Designing a minibinder against EcfA

The target was EcfA, the ATP-binding protein of an energy-coupling factor transporter from the Terrabacteria group. The sequence used may represent just one domain.

Target sequence: MNKVVEIVNLSFSYDNKKILNNINLYLSEGDFVALIGRNGAGKTTLLKLILGELKTKEGNLRLFGETSKNYKKISYIGQNISSTYKNFPTSVEEVVKIHLRFLKKKVDIKKYLNMVGLYEHRKKTLGSLSGGQLQRLSLLIALIKDSKLILLDEPTASIDKKFSDEFLKILKDLARQGKTILMVTHDVFNINTYVNKVYELRDKEVFPYKGELIYG

The site was largely helical, with some loop residues. It included a nonpolar stretch formed by Phe88, Pro89, Ile98, Phe102 and Leu103, together with Tyr71, Asn87, Glu94, His99 and the basic residues Lys72, Arg101, Lys104 and Lys145.

Starting binder, a helical design of 72 residues: DIEEVKKSFDKLLKNVKSLEQVKSLKDFAKEYSNYVEDDDDESEEEKKQKLELIKKFLKALDKLEKELKAKQ

Folding the sequences together gives this model.
């Protein structure tokens, strides 16, 4: 069993305020996991701990069996992606080429753009893309980096249902191909169609989710 | 190739017209600095070359930021 994320009895406080209390969370290779909870429950704080942007001495956090940083193996796709790419002064096609050049990768750029449905938009500037198209671009860059763990922060919050379903299906297919995906979201409608595990962050603790649609 | 990366950075710098674009490019550069530092597949010399190129790119962005602020 190959653990990609292993969080054991982890606690975290900002100064004097407890945010996470004795949480346990596990992802294995190929998992597509949702962490659900209300806005402000600590979901983004947990992602920052996984990314190493926040640190704690309470509990254990291992990524790929190690405690060290794994920037090469991890990609983060945040809710405010527009501040990263929307004002990027070039086209979709050119930003992809820049990443390929930096990573010394020679791949079929048309194939990659088609994988996320952006080929017909390749000449558009990043500022003219919809939020959903920017999400697809961020996912493509994660694939080019060959990330093994993809962290998504509210990836469907600002896009319509049809576009959300298409994006979630792409994520499911990537998980079937061996990628490991952790998505934090407050939207639980039909989540079981796409994910194989659901955790709930509630009252600073994390539990396996047993909503009305889930039973043995 | 380092030269292709440098040409790409120079092209991006030529397209900068606003403080928001400077911020986006700084965020991009910081992301890649972290990636380079975590890369086990490259030699220390290759990492040093990429990090130095990123540092020069960030310095150019600081200069553009000052120029754009002086116009506002």
């Amino acid at each position: 069993m190959n653990k990609v994320v292993e969080i054991v009895n982890l606690s975290f406080s900002y100064d004097n305020k407890k945010i996470l209390n004795n949480i346990n969370l596990y992802l294995s290779e190929g998992d597509f996991v949702a962490l659900i909870g209300r806005n402000g429950a600590g979901k983004t704080t947990l992602l920052k701990l996984i990314l190493g942007e926040l640190k704690t001495k309470e509990g254990n956090l291992r990524l790929f069996g190690e405690t060290s940083k794994n920037y090469k193996k991890i990609s983060y796709i945040g809710q405010n992606i527009s501040s990263t790419y929307k004002n990027f002064p070039t086209s979709v096609e050119e930003v992809v080429k820049i990443h390929l050049r930096f990573l010394k990768k020679k791949v079929d750029i048309k194939k990659y753009l088609n994988m996320v449905g952006l080929y017909e938009h390749r000449k558009k500037t990043l500022g003219s893309l919809s939020g959903g198209q920017l999400q697809r671009l961020s996912l493509l860059i994660a694939l080019i980096k060959d990330s093994k763990l993809i962290l998504l922060d509210e990836p469907t919050a600002s896009i319509d249902k049809k576009f959300s379903d298409e994006f979630l299906k792409i994520l499911k297919d990537l998980a079937r191909q061996g990628k490991t995906i952790l998505m934090v979201t407050h939207d639980v409608f039909n989540i079981n169609t796409y994910v194989n595990k659901v955790y709930e962050l509630r009252d600073k603790e994390v539990f396996p989710y047993k909503g009305e649609l889930i039973y043995g | 190739d380092i030269e292709e990366v440098k040409k790409s950075f120079d092209k991006l710098l030529k397209n900068v017209k606003s403080l928001e674009q400077v911020k986006s490019l700084k965020d991009f550069a910081k992301e890649y600095s972290n990636y380079v530092e975590d890369d086990d597949d490259e030699s220390e010399e290759e990492k040093k070359q990429k990090l130095e190129l990123i540092k020069k790119f960030l310095k150019a962005l600081d200069k553009l930021e000052k120029e754009l602020k002086a116009k506002q």

All structures and binding effects described here come from computation, and none was measured. In each round, a script made substitutions in the best design so far, the current lead, and the variant was compared with it. Every residue mentioned with a number below 60 belongs to the binder, and the rest belong to the target.

Round 1. Glu4Lys, Ser8Met and Asn34Tyr together came out behind the starting design in the prediction. In the first helix, Ser8 had made a hydrogen bond to target Arg101; methionine gave this up and lay against Ile98 and Phe102. Tyr34 only grazed target Tyr71, and position 4 stayed marginal. Lys50 also lost its hydrogen bond to the target backbone. The missing polar contacts may have mattered, but no single substitution could be blamed.

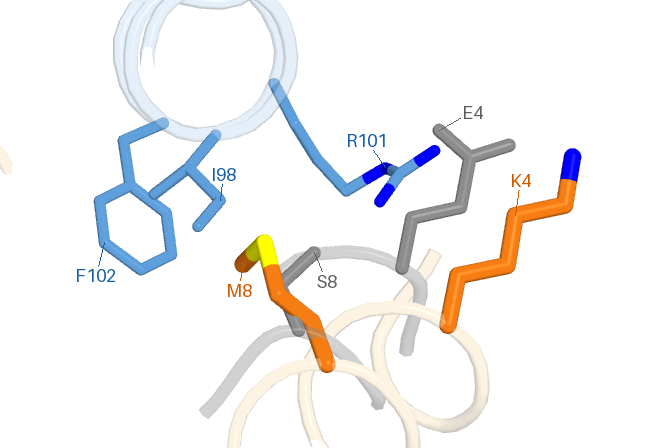
Ser8Met and Glu4Lys near target Ile98, Arg101 and Phe102, with old side chains in gray, new ones in orange and target residues in blue. Here and below, any dashes link polar atoms that lie close in one sampled model; some don't hold up in repeat predictions, and the text doesn't count them.

Round 2. Leu12Tyr with Ile54Trp also finished behind in the prediction. Tyr12 kept the leucine's contacts with target Phe88, Thr90 and Ile98 and added a hydrogen bond to the Glu94 backbone, while Trp54, in the third helix, still met Phe102. Elsewhere, however, Asn15 lost its hydrogen bond to target Pro89, and Glu31 its salt bridge to Lys145. The bulkier rings may have disturbed the wider fit.

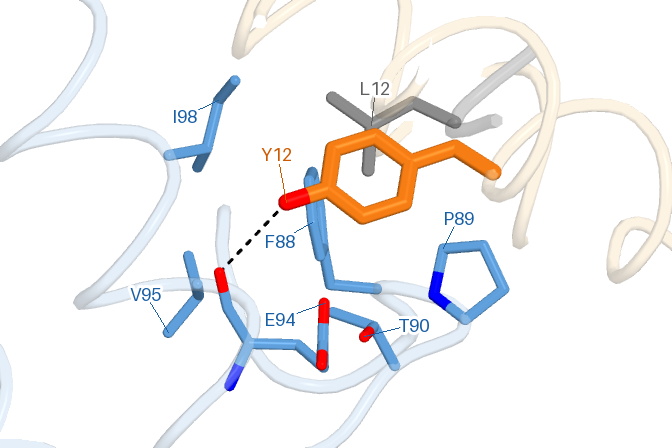
Leu12Tyr among target Phe88, Thr90, Glu94 and Ile98.

Round 3. Ile2Met and Ser8Asp came out ahead in the prediction, and this variant became the current lead. Neither residue at position 2 had a lasting contact with the target. Asp8 stayed against target Ile98 and replaced the serine's hydrogen bond to Arg101 with a salt bridge. That pairing of opposite charges was the likelier source of the gain, although it was not tested alone.

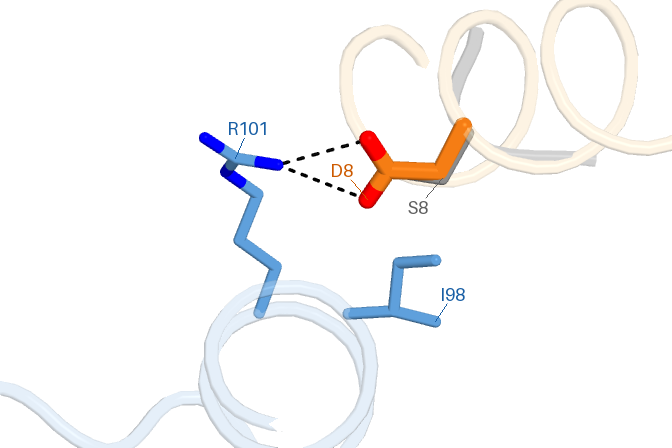
Ser8Asp beside target Ile98 and Arg101.

Round 4. The prediction put Glu4Gln, Phe28Tyr and Asp41His behind the current lead. Gln4 made closer contact with target Arg101, and Tyr28 sat against Phe88 and His99 as the phenylalanine had. In the loop after the second helix, His41 lost the aspartate's salt bridge to target Lys72. That loss, or a hydroxyl placed in nonpolar surroundings at position 28, may have outweighed a new salt bridge from Glu42 to target Lys104.

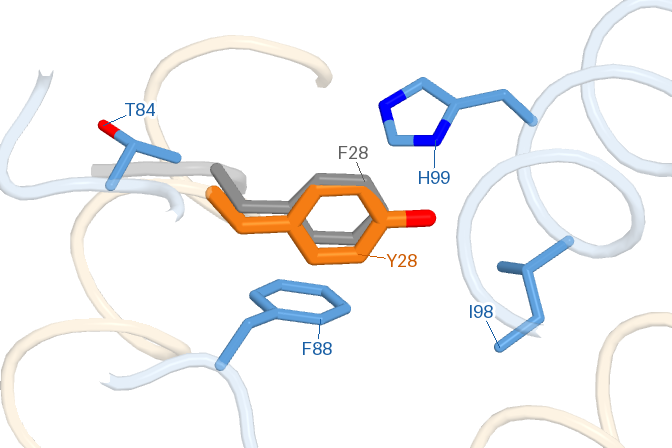
Phe28Tyr near target Phe88, Ile98 and His99.

Round 5. Glu20Lys alone came out level in the prediction and was not kept. Both side chains rested against target Asn87 from the second helix. Asparagine is uncharged, which may explain why reversing the charge made so little difference.

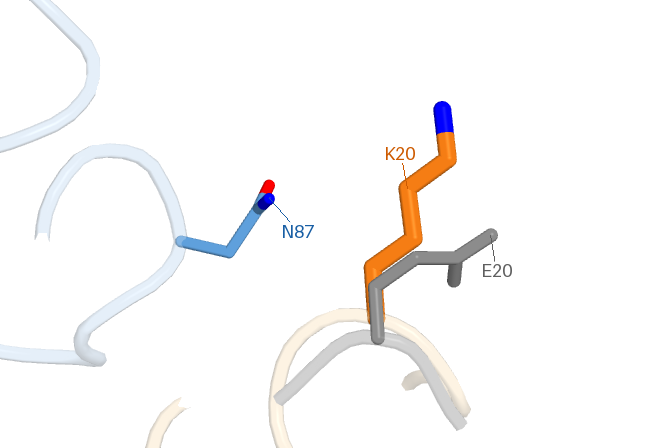
Glu20Lys beside target Asn87.

Round 6. Val5Ile and Val36Ile left the prediction about unchanged, and the current lead stood. Both valines had touched target Phe102, and so did both isoleucines. The extra carbon at each position seemed to fit without finding a new partner.

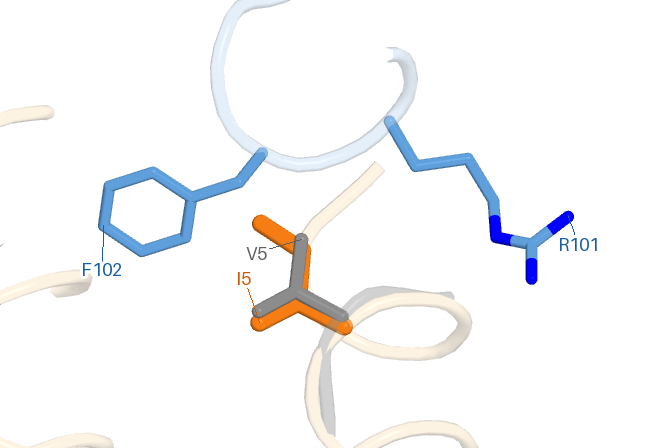
Val5Ile near target Arg101 and Phe102.

Round 7. Glu20Lys, Glu31Asp and Tyr35Phe moved ahead in the prediction, and all were carried forward. Lys20 still met target Asn87, the shorter Asp31 kept the salt bridge to Lys145, and Phe35 kept the tyrosine's contacts with Lys72, Leu103 and Lys145. The binder's Tyr32 gained a contact with Lys145. Since Glu20Lys had been neutral alone, the benefit probably came from position 31, 35 or both, perhaps through a closer fit around that lysine.

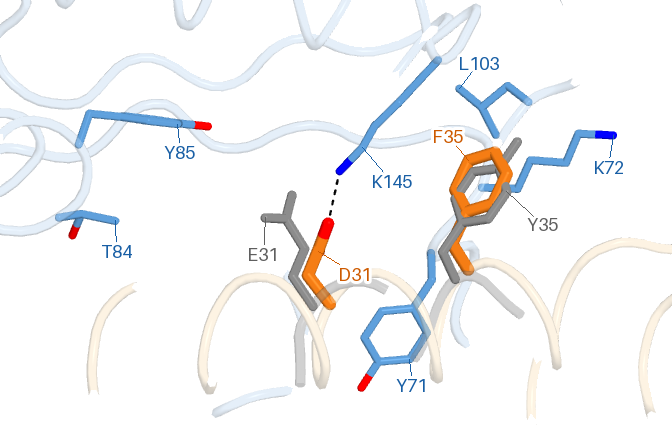
Tyr35Phe and Glu31Asp near target Lys72, Leu103 and Lys145.

Round 8. Phe9Met, Tyr32Met and Phe35Leu drew level with the current lead in the prediction and were set aside. Met9 lost touch with target Phe102. Met32 stayed against His99 and Phe102, but without the tyrosine's hydrogen bond to His99 or its reach to Leu103 and Lys145. Leu35 retained only Lys145. In the binder's loop, a salt bridge to target Lys72 gave way to one with Lys104. The contacts did not explain why so many losses cost so little.

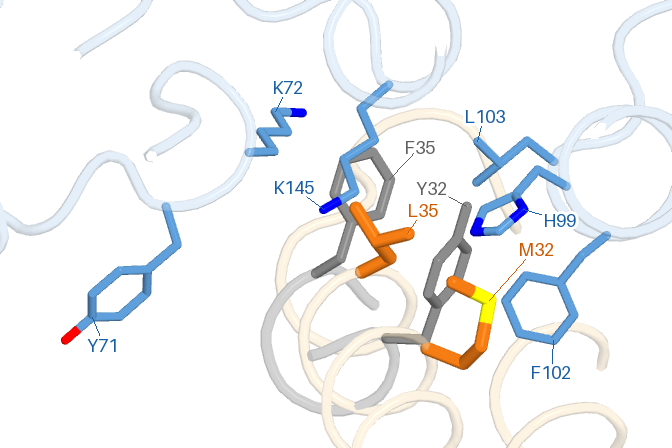
Tyr32Met and Phe35Leu near target His99, Phe102, Leu103 and Lys145.

Round 9. With Leu12Met and Asn15Leu, the design fell behind in the prediction. Met12 kept target Phe88 and Ile98 but no longer reached Thr90. Leu15 still lay against Pro89, yet its nonpolar side chain could not replace the asparagine's hydrogen bond to that residue's backbone. This bond had also disappeared in round 2, which made it a plausible contributor.

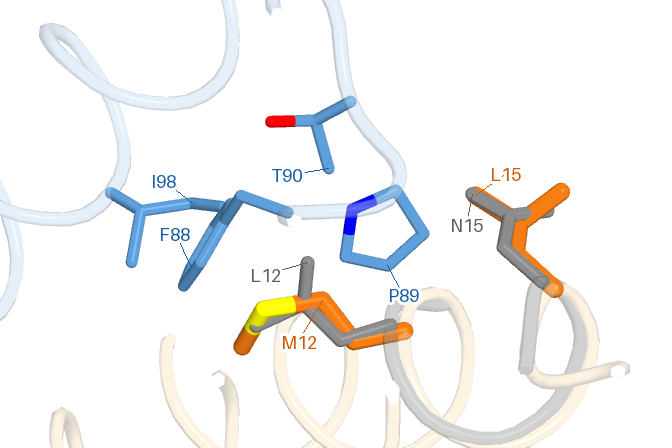
Leu12Met and Asn15Leu near target Phe88, Pro89, Thr90 and Ile98.

Round 10. Glu4Lys and Asp31Leu came out behind in the prediction. Leu31 gave up the salt bridge to target Lys145 and merely brushed Tyr85 and His99, while the neighboring Tyr32 lost Leu103 and Lys145. Lys4 came against target Arg101, bringing positive charges together. Either substitution could have been costly.

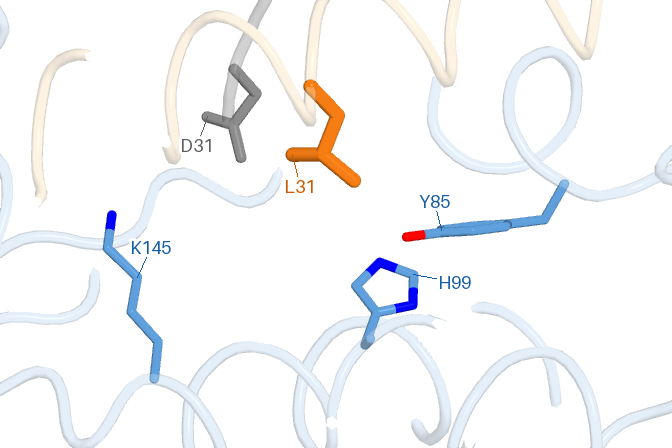
Asp31Leu near target Tyr85, His99 and Lys145.

Round 11. Asp8Arg, made alone, dropped far behind in the prediction. The aspartate had paired with target Arg101. The arginine found a salt bridge to Glu94, but it also put its positive charge close to Lys97 and Arg101, and Tyr32 again lost target Leu103 and Lys145. Trading attraction for repulsion apparently cost much more than the new bridge returned.

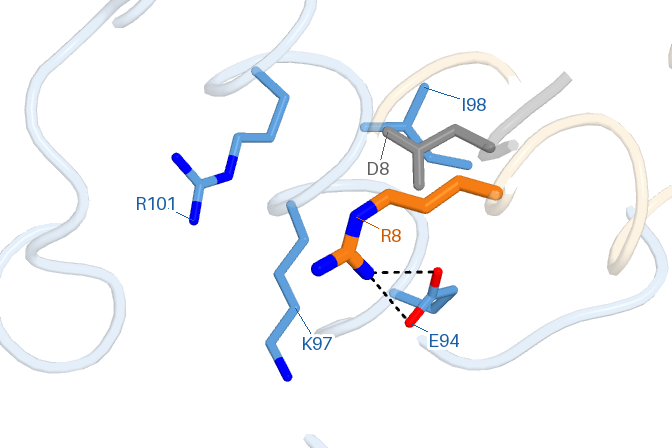
Asp8Arg among target Glu94, Lys97, Ile98 and Arg101.

Round 12. Asp38Gly, Asp39Ile and Asp41Met ended behind the current lead in the prediction. At the end of the second helix, Asp38 had made hydrogen bonds to the backbone of target Tyr71 and Lys72, while Asp39 and Asp41 had formed salt bridges with Lys72. Gly38 and Ile39 hardly reached that lysine, and Met41 had no stable partner. The acidic cluster seemed useful as a group, though its members' contributions could not be separated.

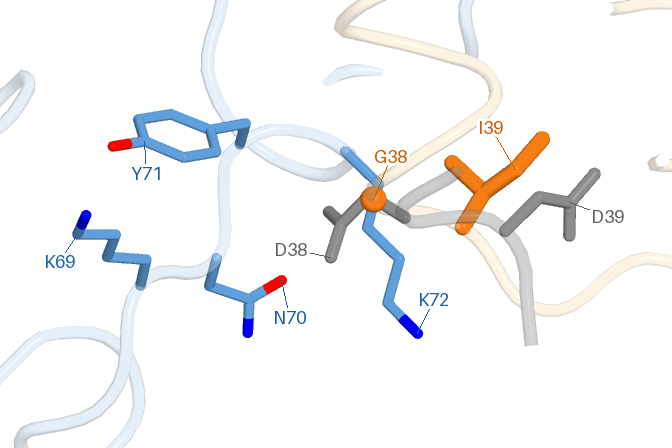
Asp38Gly and Asp39Ile near target Asn70, Tyr71 and Lys72.

Round 13. Asp31Met with Phe35Gln came out behind in the prediction. Met31 lost the salt bridge to target Lys145 and only skimmed Thr84 and Tyr85. Gln35 kept Lys145 but lost Lys72 and Leu103, and contacts made by Phe9 and Tyr32 also fell away. Leucine had shed the same contacts at position 35 in round 8 without an overall penalty, so the missing acid was the stronger suspect.

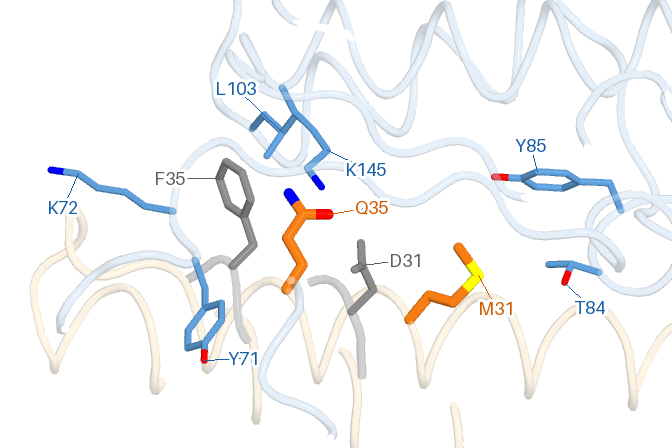
Phe35Gln and Asp31Met near target Thr84, Tyr85, Leu103 and Lys145.

Round 14. Gln21Asn, on its own, came out ahead in the prediction and gave a new current lead. The glutamine had simply rested against target Asn87 and Pro89. Asparagine, one carbon shorter, kept Pro89 and made a hydrogen bond to the Asn87 backbone, and nearby Ser24 gained one to the Phe88 backbone. The shorter amide probably let the second helix settle against this target loop.

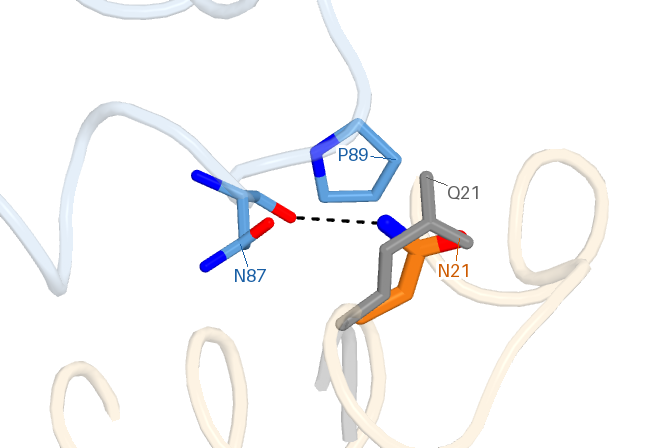
Gln21Asn beside target Asn87 and Pro89.

Round 15. The prediction placed Asn34Lys and Val36Thr ahead, and both joined the current lead. Lys34 lay against target Tyr71, as the asparagine had, and Phe35 now reached that ring too. Thr36 had only a faint contact with Phe102, and Leu12 lost target Thr90. Better packing around Tyr71 may have helped, but the contacts did not settle the cause.

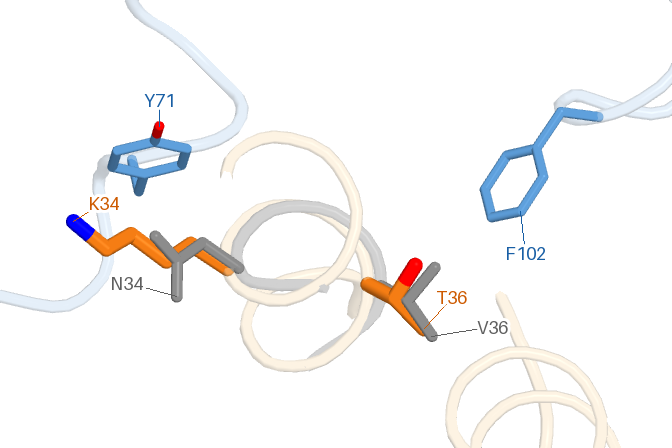
Asn34Lys and Val36Thr with target Tyr71 and Phe102.

Round 16. Asn15Phe and Phe35His slipped behind in the prediction. Like leucine before it, Phe15 touched target Pro89 but lacked the hydrogen bond to its backbone. The more polar His35 kept Tyr71, Lys72 and Lys145 and lost Leu103. The recurring loss at position 15 suggested a role for the asparagine, though it was never replaced alone.

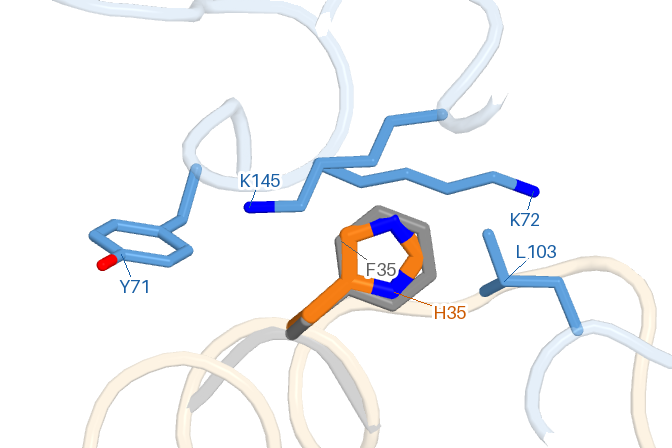
Phe35His near target Tyr71, Lys72, Leu103 and Lys145.

Round 17. Asp8Met, Asp38Trp and Asp39Glu came out far behind in the prediction. Met8 lay along target Lys97, Ile98 and Arg101 without a salt bridge. Trp38 touched only Tyr71, giving up the aspartate's backbone hydrogen bonds, while Glu39 preserved the bridge to Lys72. New contacts elsewhere, including a bridge from Asp40 to target Lys72, evidently could not make up for the polar interactions lost at positions 8 and 38.

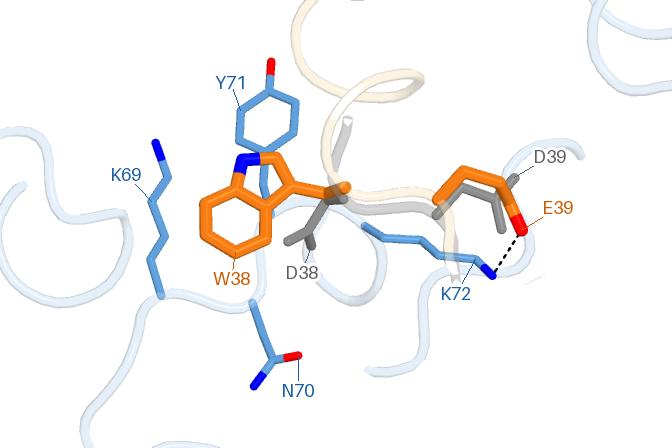
Asp38Trp and Asp39Glu near target Lys69, Tyr71 and Lys72.

Round 18. Asp31Ile alone left the design far behind in the prediction. Asp31 had both a salt bridge to target Lys145 and, by then, a hydrogen bond to Tyr71. Isoleucine could make neither and just grazed Thr84, and the binder's Tyr32 and Lys34 lost contacts as well. Together with the leucine and methionine variants, this suggested that the acid helped hold this part of the helix in place.

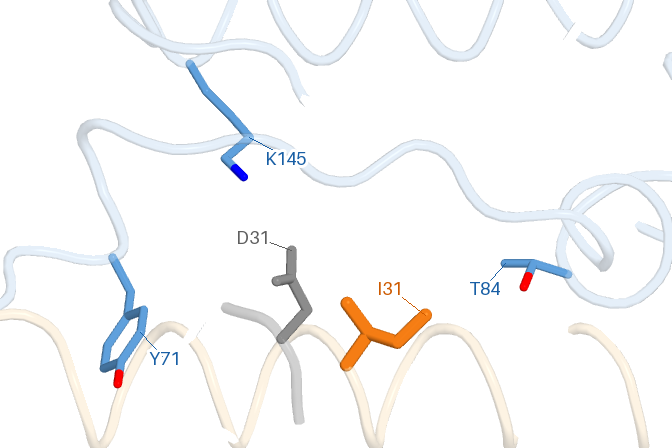
Asp31Ile near target Tyr71, Thr84 and Lys145.

The best design overall was the one from round 15, which came out far ahead of the start in the prediction, with a confidently modelled interface. It carried Ile2Met, Ser8Asp, Glu20Lys, Gln21Asn, Glu31Asp, Asn34Lys, Tyr35Phe and Val36Thr.

Final binder: DMEEVKKDFDKLLKNVKSLKNVKSLKDFAKDYSKFTEDDDDESEEEKKQKLELIKKFLKALDKLEKELKAKQ

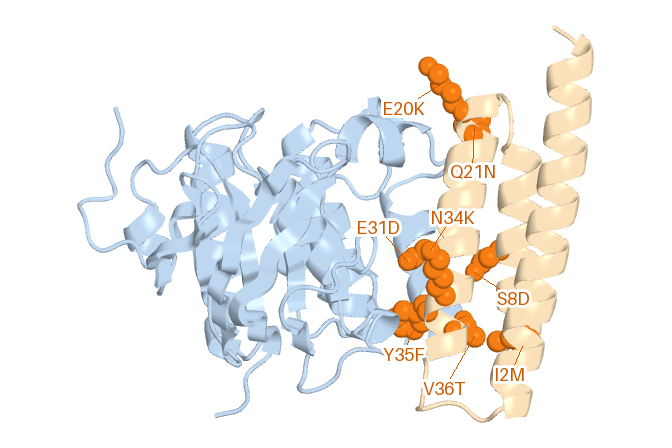
The whole final complex, with the target in pale blue, the binder in pale orange and the side chains that differ from the start as orange spheres.

For this target, the predictions favored a nonpolar center bordered by well-placed polar groups. The binder's Leu12, Leu25, Phe28 and Tyr32 covered the target surface around Phe88, Pro89, Ile98 and His99, while Val5, Phe9 and Ile54 met Phe102 and Phe35 met Leu103. This packing tolerated some nonpolar replacements, but larger side chains brought no predicted gain.

The clearest preferences were for aspartate at binder position 8, facing target Arg101, and at 31, facing Lys145. The predictions also favored short amides at 21 and, less certainly, at 15, where they could bond to the target backbone at Asn87 and Pro89, and acids at 38, 39 and 41 around target Lys72. Position 20 accepted either charge. The changes to avoid were a positive charge at 8, a nonpolar residue at 31, and the exchange of backbone hydrogen bonds for nonpolar contact alone.